# Side-chain changes at a nanobody interface with a YlbF family regulator

The starting design is a 113-residue nanobody that sits against a helical surface of a YlbF family regulator from Clostridiaceae. All structures and binding effects reported here come from computational prediction, and none from measurement.

Target: MSIGRQVVQQIINTREFMELKDAQRNLNNYPKIKQEVEVFQKKQNEIMSKSSSPQEAEQKLRSLTNEFRNLSQYPEVQKMIKAGERFNKMMQNIYKEINEGLASYLKG

Starting nanobody: DVQLVESGGGLVQPGGSLRLSCAASESFLFFNAMAWYRQGPGEQRELVAVIAGSGITIYADSVKGRFTISRDNAKNMVYLLMSNLRPEDTAVYYCNRVSGTPWGQGTQVTVSS

Predicted structure:
């Protein structure tokens, strides 16, 4: 098993990863909200891919964001966002520990 | 409401580089497109670059090839890496979500010899 796969095995057993996975599963219990998230993301990407200028994209993105302005207010969406933040913070700490540890050995 | 804090501006010579940072007070960046804008002396605020939640980017023609917008959702940060700076890039730079108010205070970039 490669070093990278060993790291993945450790990460998937963290509380942070389990909470992220649970938040994603929880969204499955709210199919209308899940659909809103998916539609928003799809439309945003279409605007970015099809627009010929940043001004065109910004105008269309503004209208899209106003149409979906309540999306981030759903508790289920907030749970996803918070779980993602906690997971990403854990990953940043892991990267920091690796970098500091390697730097320590390179001094010796 | 979300607070946005721009930083990283300064005085730089033509041809130089700067990296601007934008910190958001909430984790709203996961879904939202973000943008950098700039306002030069006596000018209207103009759009510089847009980045979608997915990471897809679009640039104004005046900065294409010289500026790179990026995001770090884990830190709630948006960045603008500016290279090969020119005197006409002198402006106060603002970040915001595309639908967004309020604006931050901005960060001043001055390109002068």
């Amino acid at each position: 098993m490669s070093i990278g796969r060993q790291v993945v095995q450790q990460i998937i057993n963290t509380r942070e990863f389990m909470e992220l996975k649970d938040a994603q599963r929880n969204l499955n219990n709210y199919p209308k909200i899940k659909q809103e998230v998916e539609v928003f993301q799809k439309k945003q990407n279409e605007i970015m891919s099809k627009s010929s200028s940043p001004q065109e994209a910004e105008q269309k993105l503004r209208s899209l964001t106003n149409e979906f302005r309540n999306l981030s207010q759903y508790p289920e969406v907030q749970k996803m966002i918070k779980a993602g933040e906690r997971f990403n913070k854990m990953m940043q700490n892991i990267y920091k520990e690796i970098n500091e540890g390697l730097a320590s050995y390179l001094k010796g | 409401d979300v607070q946005l804090v721009e930083s990283g501006g300064g005085l730089v010579q033509p041809g130089g580089s700067l990296r601007l940072s934008c910190a958001a007070s909430e984790s709203f960046l996961f879904f939202n497109a973000m943008a950098w804008y700039r306002q030069g002396p006596g000018e209207q605020r103009e759009l510089v670059a847009v980045i979608a939640g997915s990471g897809i980017t679009i640039y104004a023609d005046s900065v294409k090839g010289r500026f790179t917008i990026s995001r770090d959702n884990a830190k709630n940060m948006v960045y603008l890496l500016m290279s090969n700076l020119r005197p006409e890039d002198t402006a106060v730079y603002y970040c915001n979500r595309v639908s967004g108010t309020p604006w931050g205070q901005g960060t001043q970039v001055t390109v002068s010899s």

Numbering is sequential along each chain and follows no antibody scheme. In CDR1, binder F31 lies among target V37, F40, Q41, V77 and I81. CDR2 covers target Q44, N45, M48 and P54, while CDR3 meets target E58, L61, R62 and T65. Framework residues Y37 and L47 also contact target E58.

Each design is built from and compared with the best so far, called the reference, which is initially the starting design.

## 1. Positions 33, 52 and 56

The binder changes are A to N at position 33, A to W at 52 and I to V at 56. In the reference, A33 rests on target L61, A52 on target Q44 and M48, and I56 on target N45 and M48.

The modelled interaction gets much weaker, and no reliable pose emerges. Larger residues may not fit where the alanines sit, although no single change can be blamed.

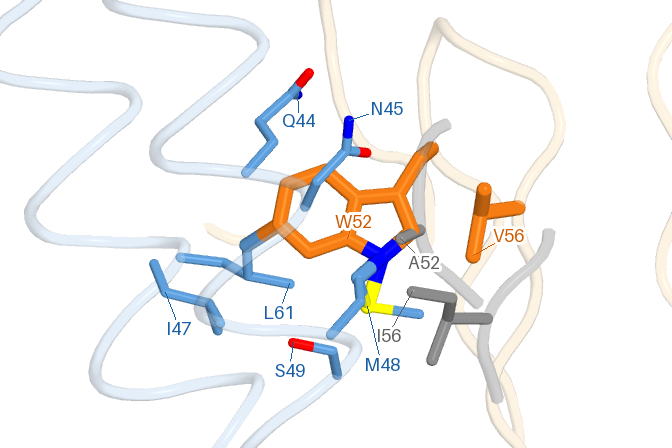
A to W at 52 and I to V at 56 near target Q44, N45 and M48, with old side chains gray, new ones orange and target residues blue. In every panel, a dashed line is a polar contact in that particular model; the description keeps to bonds found in a majority of the models.

## 2. Position 98

This design changes V to R at position 98. Binder V98 lies against target E58, L61 and R62, and its backbone hydrogen-bonds to R62.

This one change greatly weakens the modelled interaction and leaves the placement uncertain. Arginine could in principle pair with target E58, but it probably crowds the site and brings positive charge too near target R62.

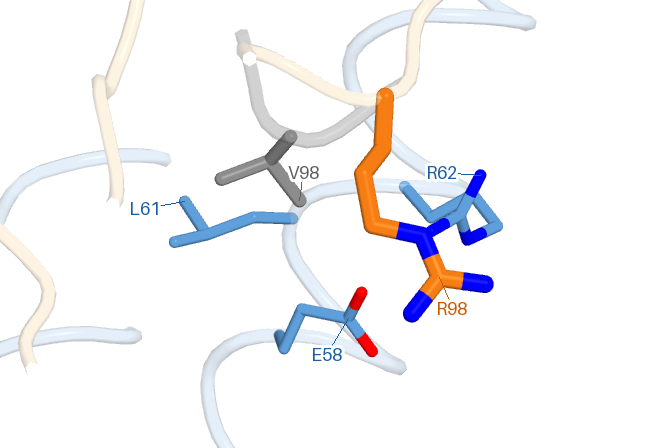
V to R at 98, overlaid on the reference pose, with target E58, L61 and R62.

## 3. Position 54

The change is S to R at position 54, where the binder's serine hydrogen-bonds to target N45.

The modelled interaction stays about the same, so the reference stands. Binder R54 finds no lasting contact, while binder Y37 gains packing on target E58. The serine's hydrogen bond appears dispensable, perhaps because a flexible replacement can turn toward solvent.

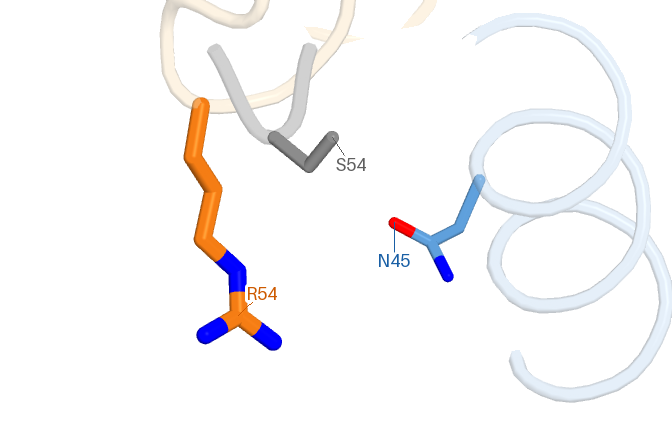
S to R at 54 beside target N45.

## 4. Positions 33, 52 and 59

The binder takes A to M at position 33, A to Y at 52 and Y to D at 59. Its A33 contacts target L61, its A52 contacts target Q44 and M48, and its Y59 only grazes target P54.

A far weaker modelled interaction results, with no dependable pose. Crowding at the two alanine sites is again plausible, though the new charge at 59 may contribute.

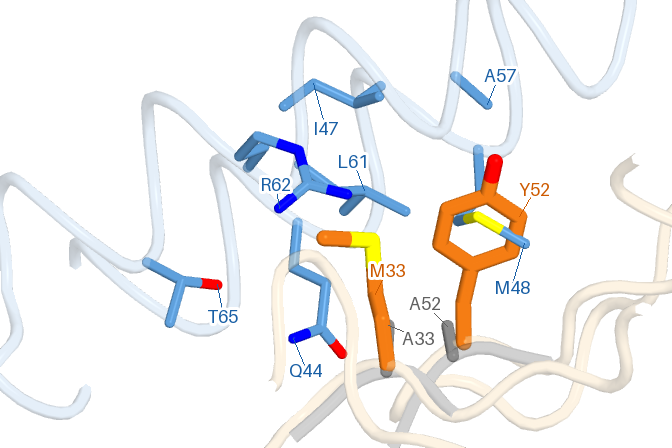
A to Y at 52 and A to M at 33, overlaid on the reference pose, near target Q44, M48 and L61.

## 5. Positions 54, 98 and 99

Here the changes are S to F at position 54, V to L at 98 and S to A at 99. Binder S54 bonds to target N45, binder V98 meets target E58, L61 and R62, and binder S99 rests on target T65.

The modelled interaction weakens sharply, and the nanobody cannot be placed with confidence. Given design 2, a need for valine's compact shape at 98 is one possible explanation, but the changes are not separated.

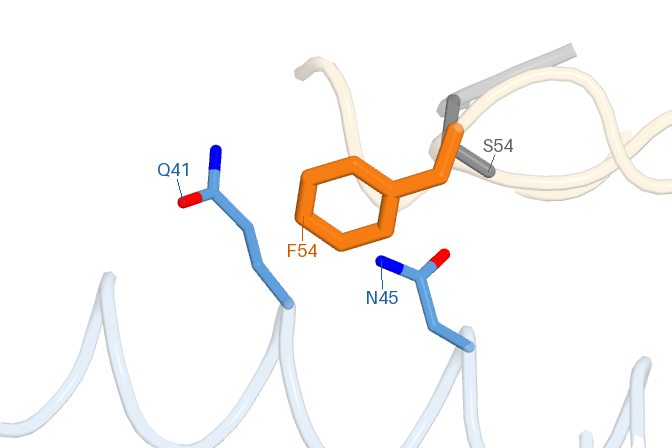
S to F at 54, overlaid on the reference pose, with target Q41 and N45.

## 6. Positions 52, 57 and 58

This design combines A to K at position 52, T to S at 57 and I to G at 58. Binder A52, T57 and I58 all touch target M48, T57 only lightly. A52 also meets target Q44, and I58 meets target P54.

The modelled interaction is much weaker, without a trustworthy pose. Lysine may crowd target M48 while glycine strips away nonpolar cover.

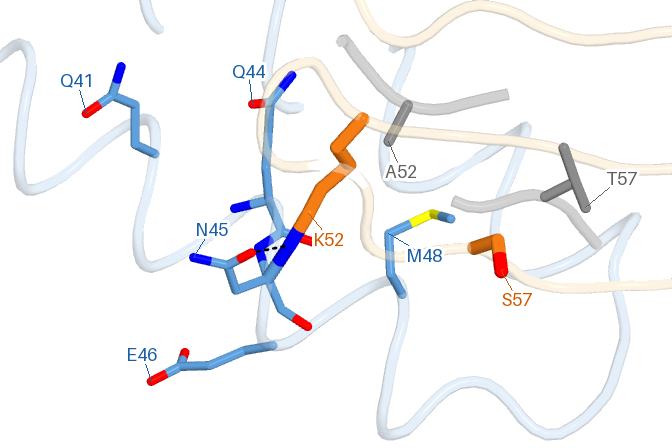
A to K at 52 and T to S at 57 near target Q44, N45 and M48.

## 7. Positions 28, 31 and 32

CDR1 receives F to V at position 28, F to L at 31 and N to W at 32. Binder F28 has no persistent contact, F31 occupies the largely hydrophobic patch around target F40 and I81, and N32 brushes target Q44 and T65.

The modelled interaction gets stronger, and this design becomes the reference. Binder L31 packs against target F40, L71, S72 and I81, keeping the backbone hydrogen bond to target Q44. Binder W32 lies on target F40 and T65, V28 grazes target S72, and Y37 adds packing on target E58. Leucine and the broad tryptophan ring probably cover this surface better together, though their shares are unknown.

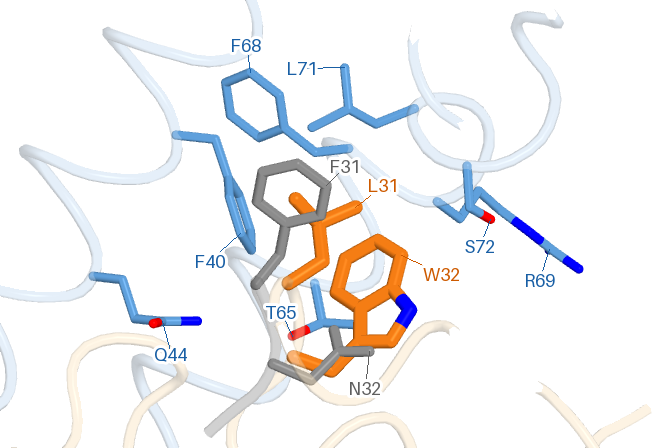
F to L at 31 and N to W at 32 with target F40, Q44, T65, L71 and S72.

## 8. Positions 31, 32 and 56

The changes are L to I at position 31, W to L at 32 and I to V at 56. Binder L31 and W32 share target F40, while binder I56 covers target N45 and M48.

The modelled interaction becomes far weaker and the pose unreliable, so the changes are dropped. All three residues remain hydrophobic, which suggests that shape and size matter beyond nonpolar character alone.

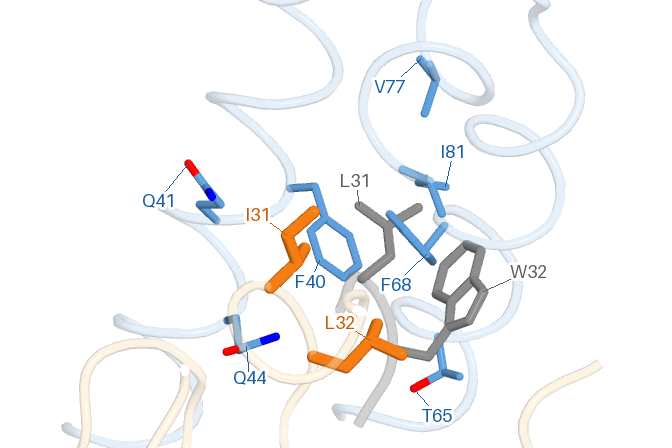
L to I at 31 and W to L at 32 near target F40, Q44 and T65.

## 9. Positions 30, 54 and 58

This design has F to L at position 30, S to T at 54 and I to P at 58. Binder F30 lacks a stable contact, S54 bonds to target N45, and I58 lies on target M48 and P54.

The modelled interaction gets weaker, and the reference is kept. Binder L30 reaches target I81 and G84, and P58 retains the isoleucine's partners. However, binder T54 only packs on target N45, and I56 loses target N45 and M48. Proline may distort CDR2, at a cost the new CDR1 contacts do not offset.

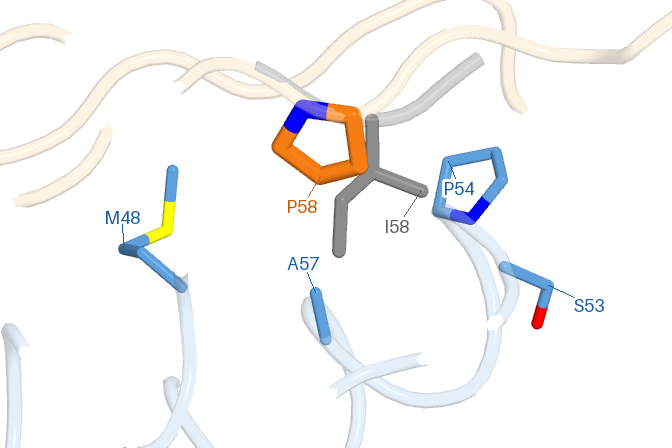
I to P at 58 with target M48 and P54.

## 10. Position 56

The change is I to E at position 56, where the binder's isoleucine contacts target N45 and M48.

The modelled interaction is essentially unchanged, and isoleucine stays. Binder E56 loses target N45 but still packs on M48, probably using its methylene groups while the charge remains exposed.

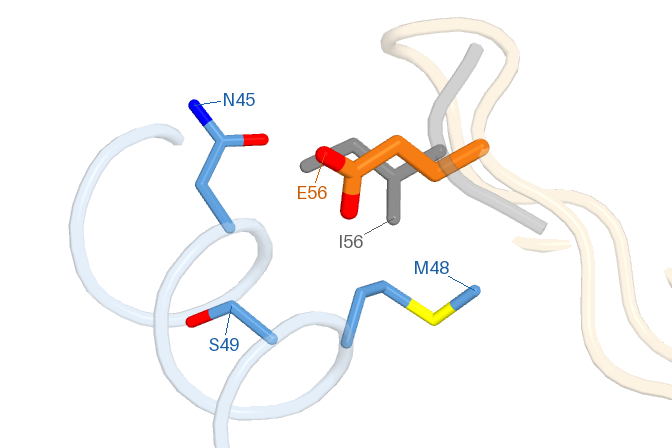
I to E at 56 beside target N45 and M48.

## 11. Position 99

This design changes S to G at position 99. Binder S99 rests against target T65.

A stronger modelled interaction makes this the new reference. Binder G99 only brushes target R62, so its own contacts do not explain the gain. Glycine's backbone freedom may let CDR3 settle more favorably.

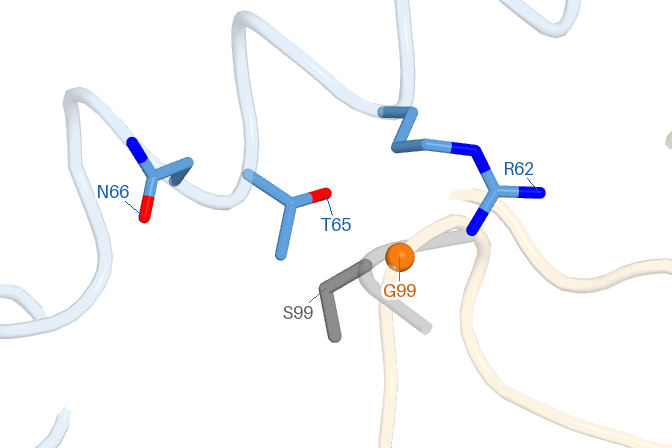
S to G at 99 near target R62, T65 and N66.

## 12. Position 26

The change is E to N at position 26, a binder residue with no consistent target contact.

The modelled interaction holds about level, and the change is not retained. Binder N26 is equally disengaged, so charge here seems to matter little. Elsewhere, binder R97 loses its packing on target T65.

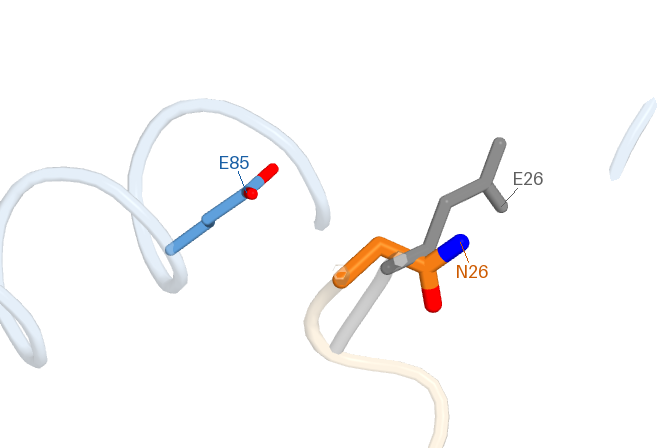
E to N at 26 with target E85.

## 13. Positions 30, 58 and 59

The binder takes F to S at position 30, I to T at 58 and Y to L at 59. In the current reference, its F30 grazes target I81 and N88, I58 lies on target M48 and P54, and Y59 skims target P54.

The modelled interaction strengthens, and all three changes enter the reference. Binder S30 hydrogen-bonds to target E85, while T58 and L59 keep their predecessors' contacts. Binder V28 gains target Q78, and W32 gains target S72. Trading a poorly engaged ring for a hydroxyl beside a carboxylate plausibly helps, but is not tested alone.

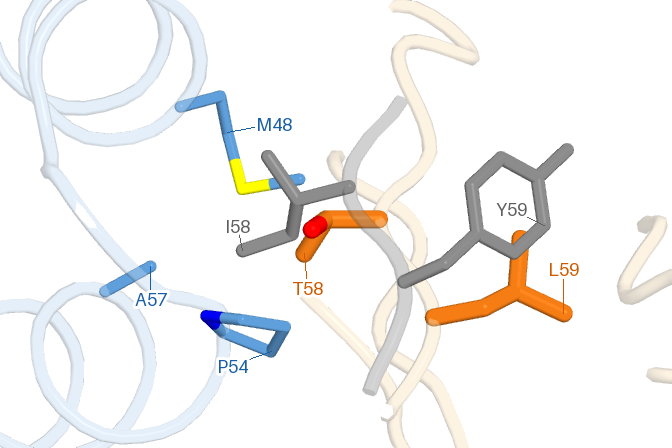
I to T at 58 and Y to L at 59 with target M48 and P54.

## 14. Positions 32, 33 and 54

The changes are W to Y at position 32, A to L at 33 and S to Y at 54. Binder W32 spans target F40, T65, R69 and S72, binder A33 meets target L61, and binder S54 bonds to target N45.

The modelled interaction gets much weaker, with no settled pose, and the reference remains. Reduced ring coverage at 32 or excess bulk at 33 or 54 could be responsible.

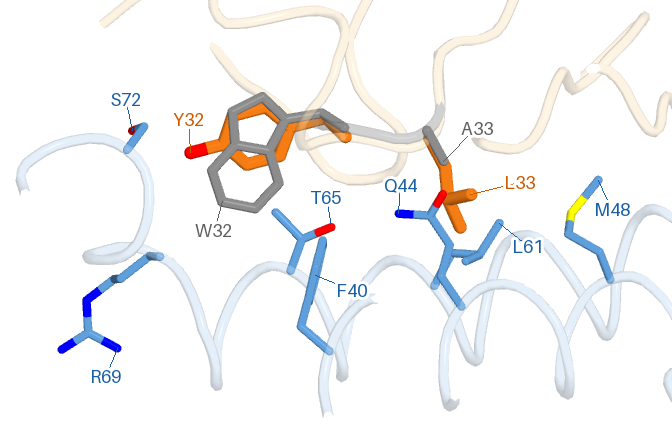
W to Y at 32 and A to L at 33, overlaid on the reference pose, near target F40, L61 and T65.

## 15. Position 55

This design changes G to D at position 55, where the binder has no regular contact with the target.

Little changes in the modelled interaction, so glycine is kept. Binder D55 also stays clear of the target, probably facing solvent. Elsewhere, binder V28 picks up target K82.

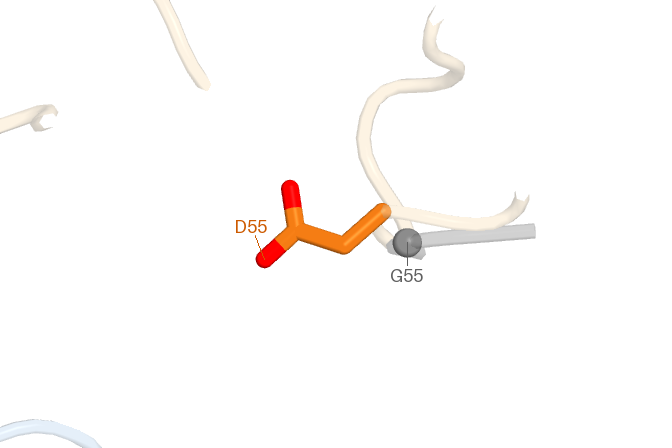
G to D at 55, with no target residue close enough to draw.

## 16. Position 52

The change is A to Q at position 52. Binder A52 sits against target Q44 and M48.

The modelled interaction weakens, and alanine is retained. Binder Q52 keeps both contacts and adds hydrogen bonds to target Q44 and N45, while binder V50 gains target E58. Yet binder G53 loses its backbone bond to target Q44, and binder S54 and I56 both lose target N45. The longer side chain apparently displaces its neighbors, consistent with the weaker predictions for every design that enlarges this residue.

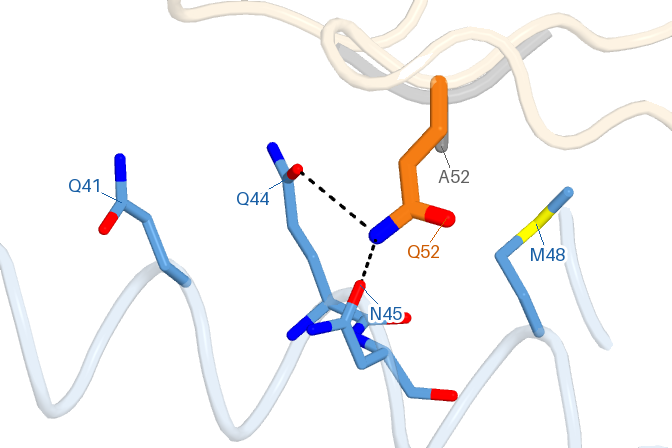
A to Q at 52 with target Q41, Q44, N45 and M48.

## Best design and target preferences

Design 13, which includes the changes from designs 7 and 11, is the best overall. Its modelled interaction is much stronger than the starting design's, and its interface is predicted with confidence.

Final nanobody: DVQLVESGGGLVQPGGSLRLSCAASESVLSLWAMAWYRQGPGEQRELVAVIAGSGITTLADSVKGRFTISRDNAKNMVYLLMSNLRPEDTAVYYCNRVGGTPWGQGTQVTVSS

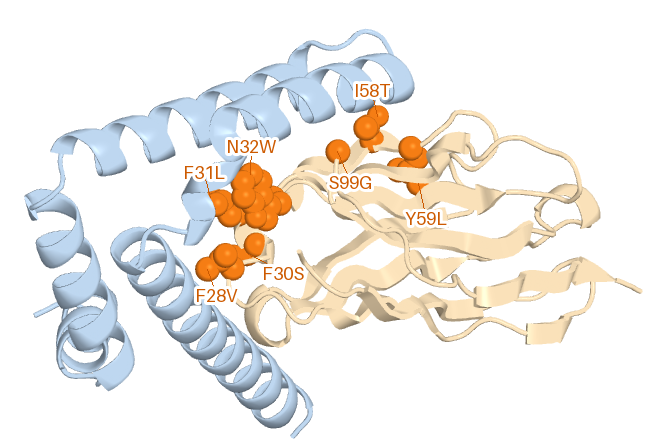
The final complex, with the target pale blue, the binder pale orange and side chains that differ from the start shown as orange spheres.

The predictions favor a CDR1 with leucine at 31 and tryptophan at 32 around target F40, valine at 28 near target Q78 and I81, and serine at 30 bonding to target E85. These residues arrive in groups, so their individual value is uncertain. In CDR3, the predictions favor compact valine at 98 against target E58, L61 and R62, followed by glycine at 99.

Alanine is favored at binder position 52, against target Q44 and M48, and probably at 33, against target L61, although 33 is never changed alone. Binder positions 56 and 58 cover target M48 and can do so with partly polar side chains. Framework Y37 and L47 hold target E58 throughout the retained designs, while binder positions 26, 54, 55 and 56 each tolerate a change in charge.

The predictions argue against arginine at 98 and added bulk at 52, and less firmly against enlarging 33, shrinking 32 or placing glycine or proline at 58. On this surface, they favor preserving the fit of a whole loop over adding hydrogen bonds that disturb it.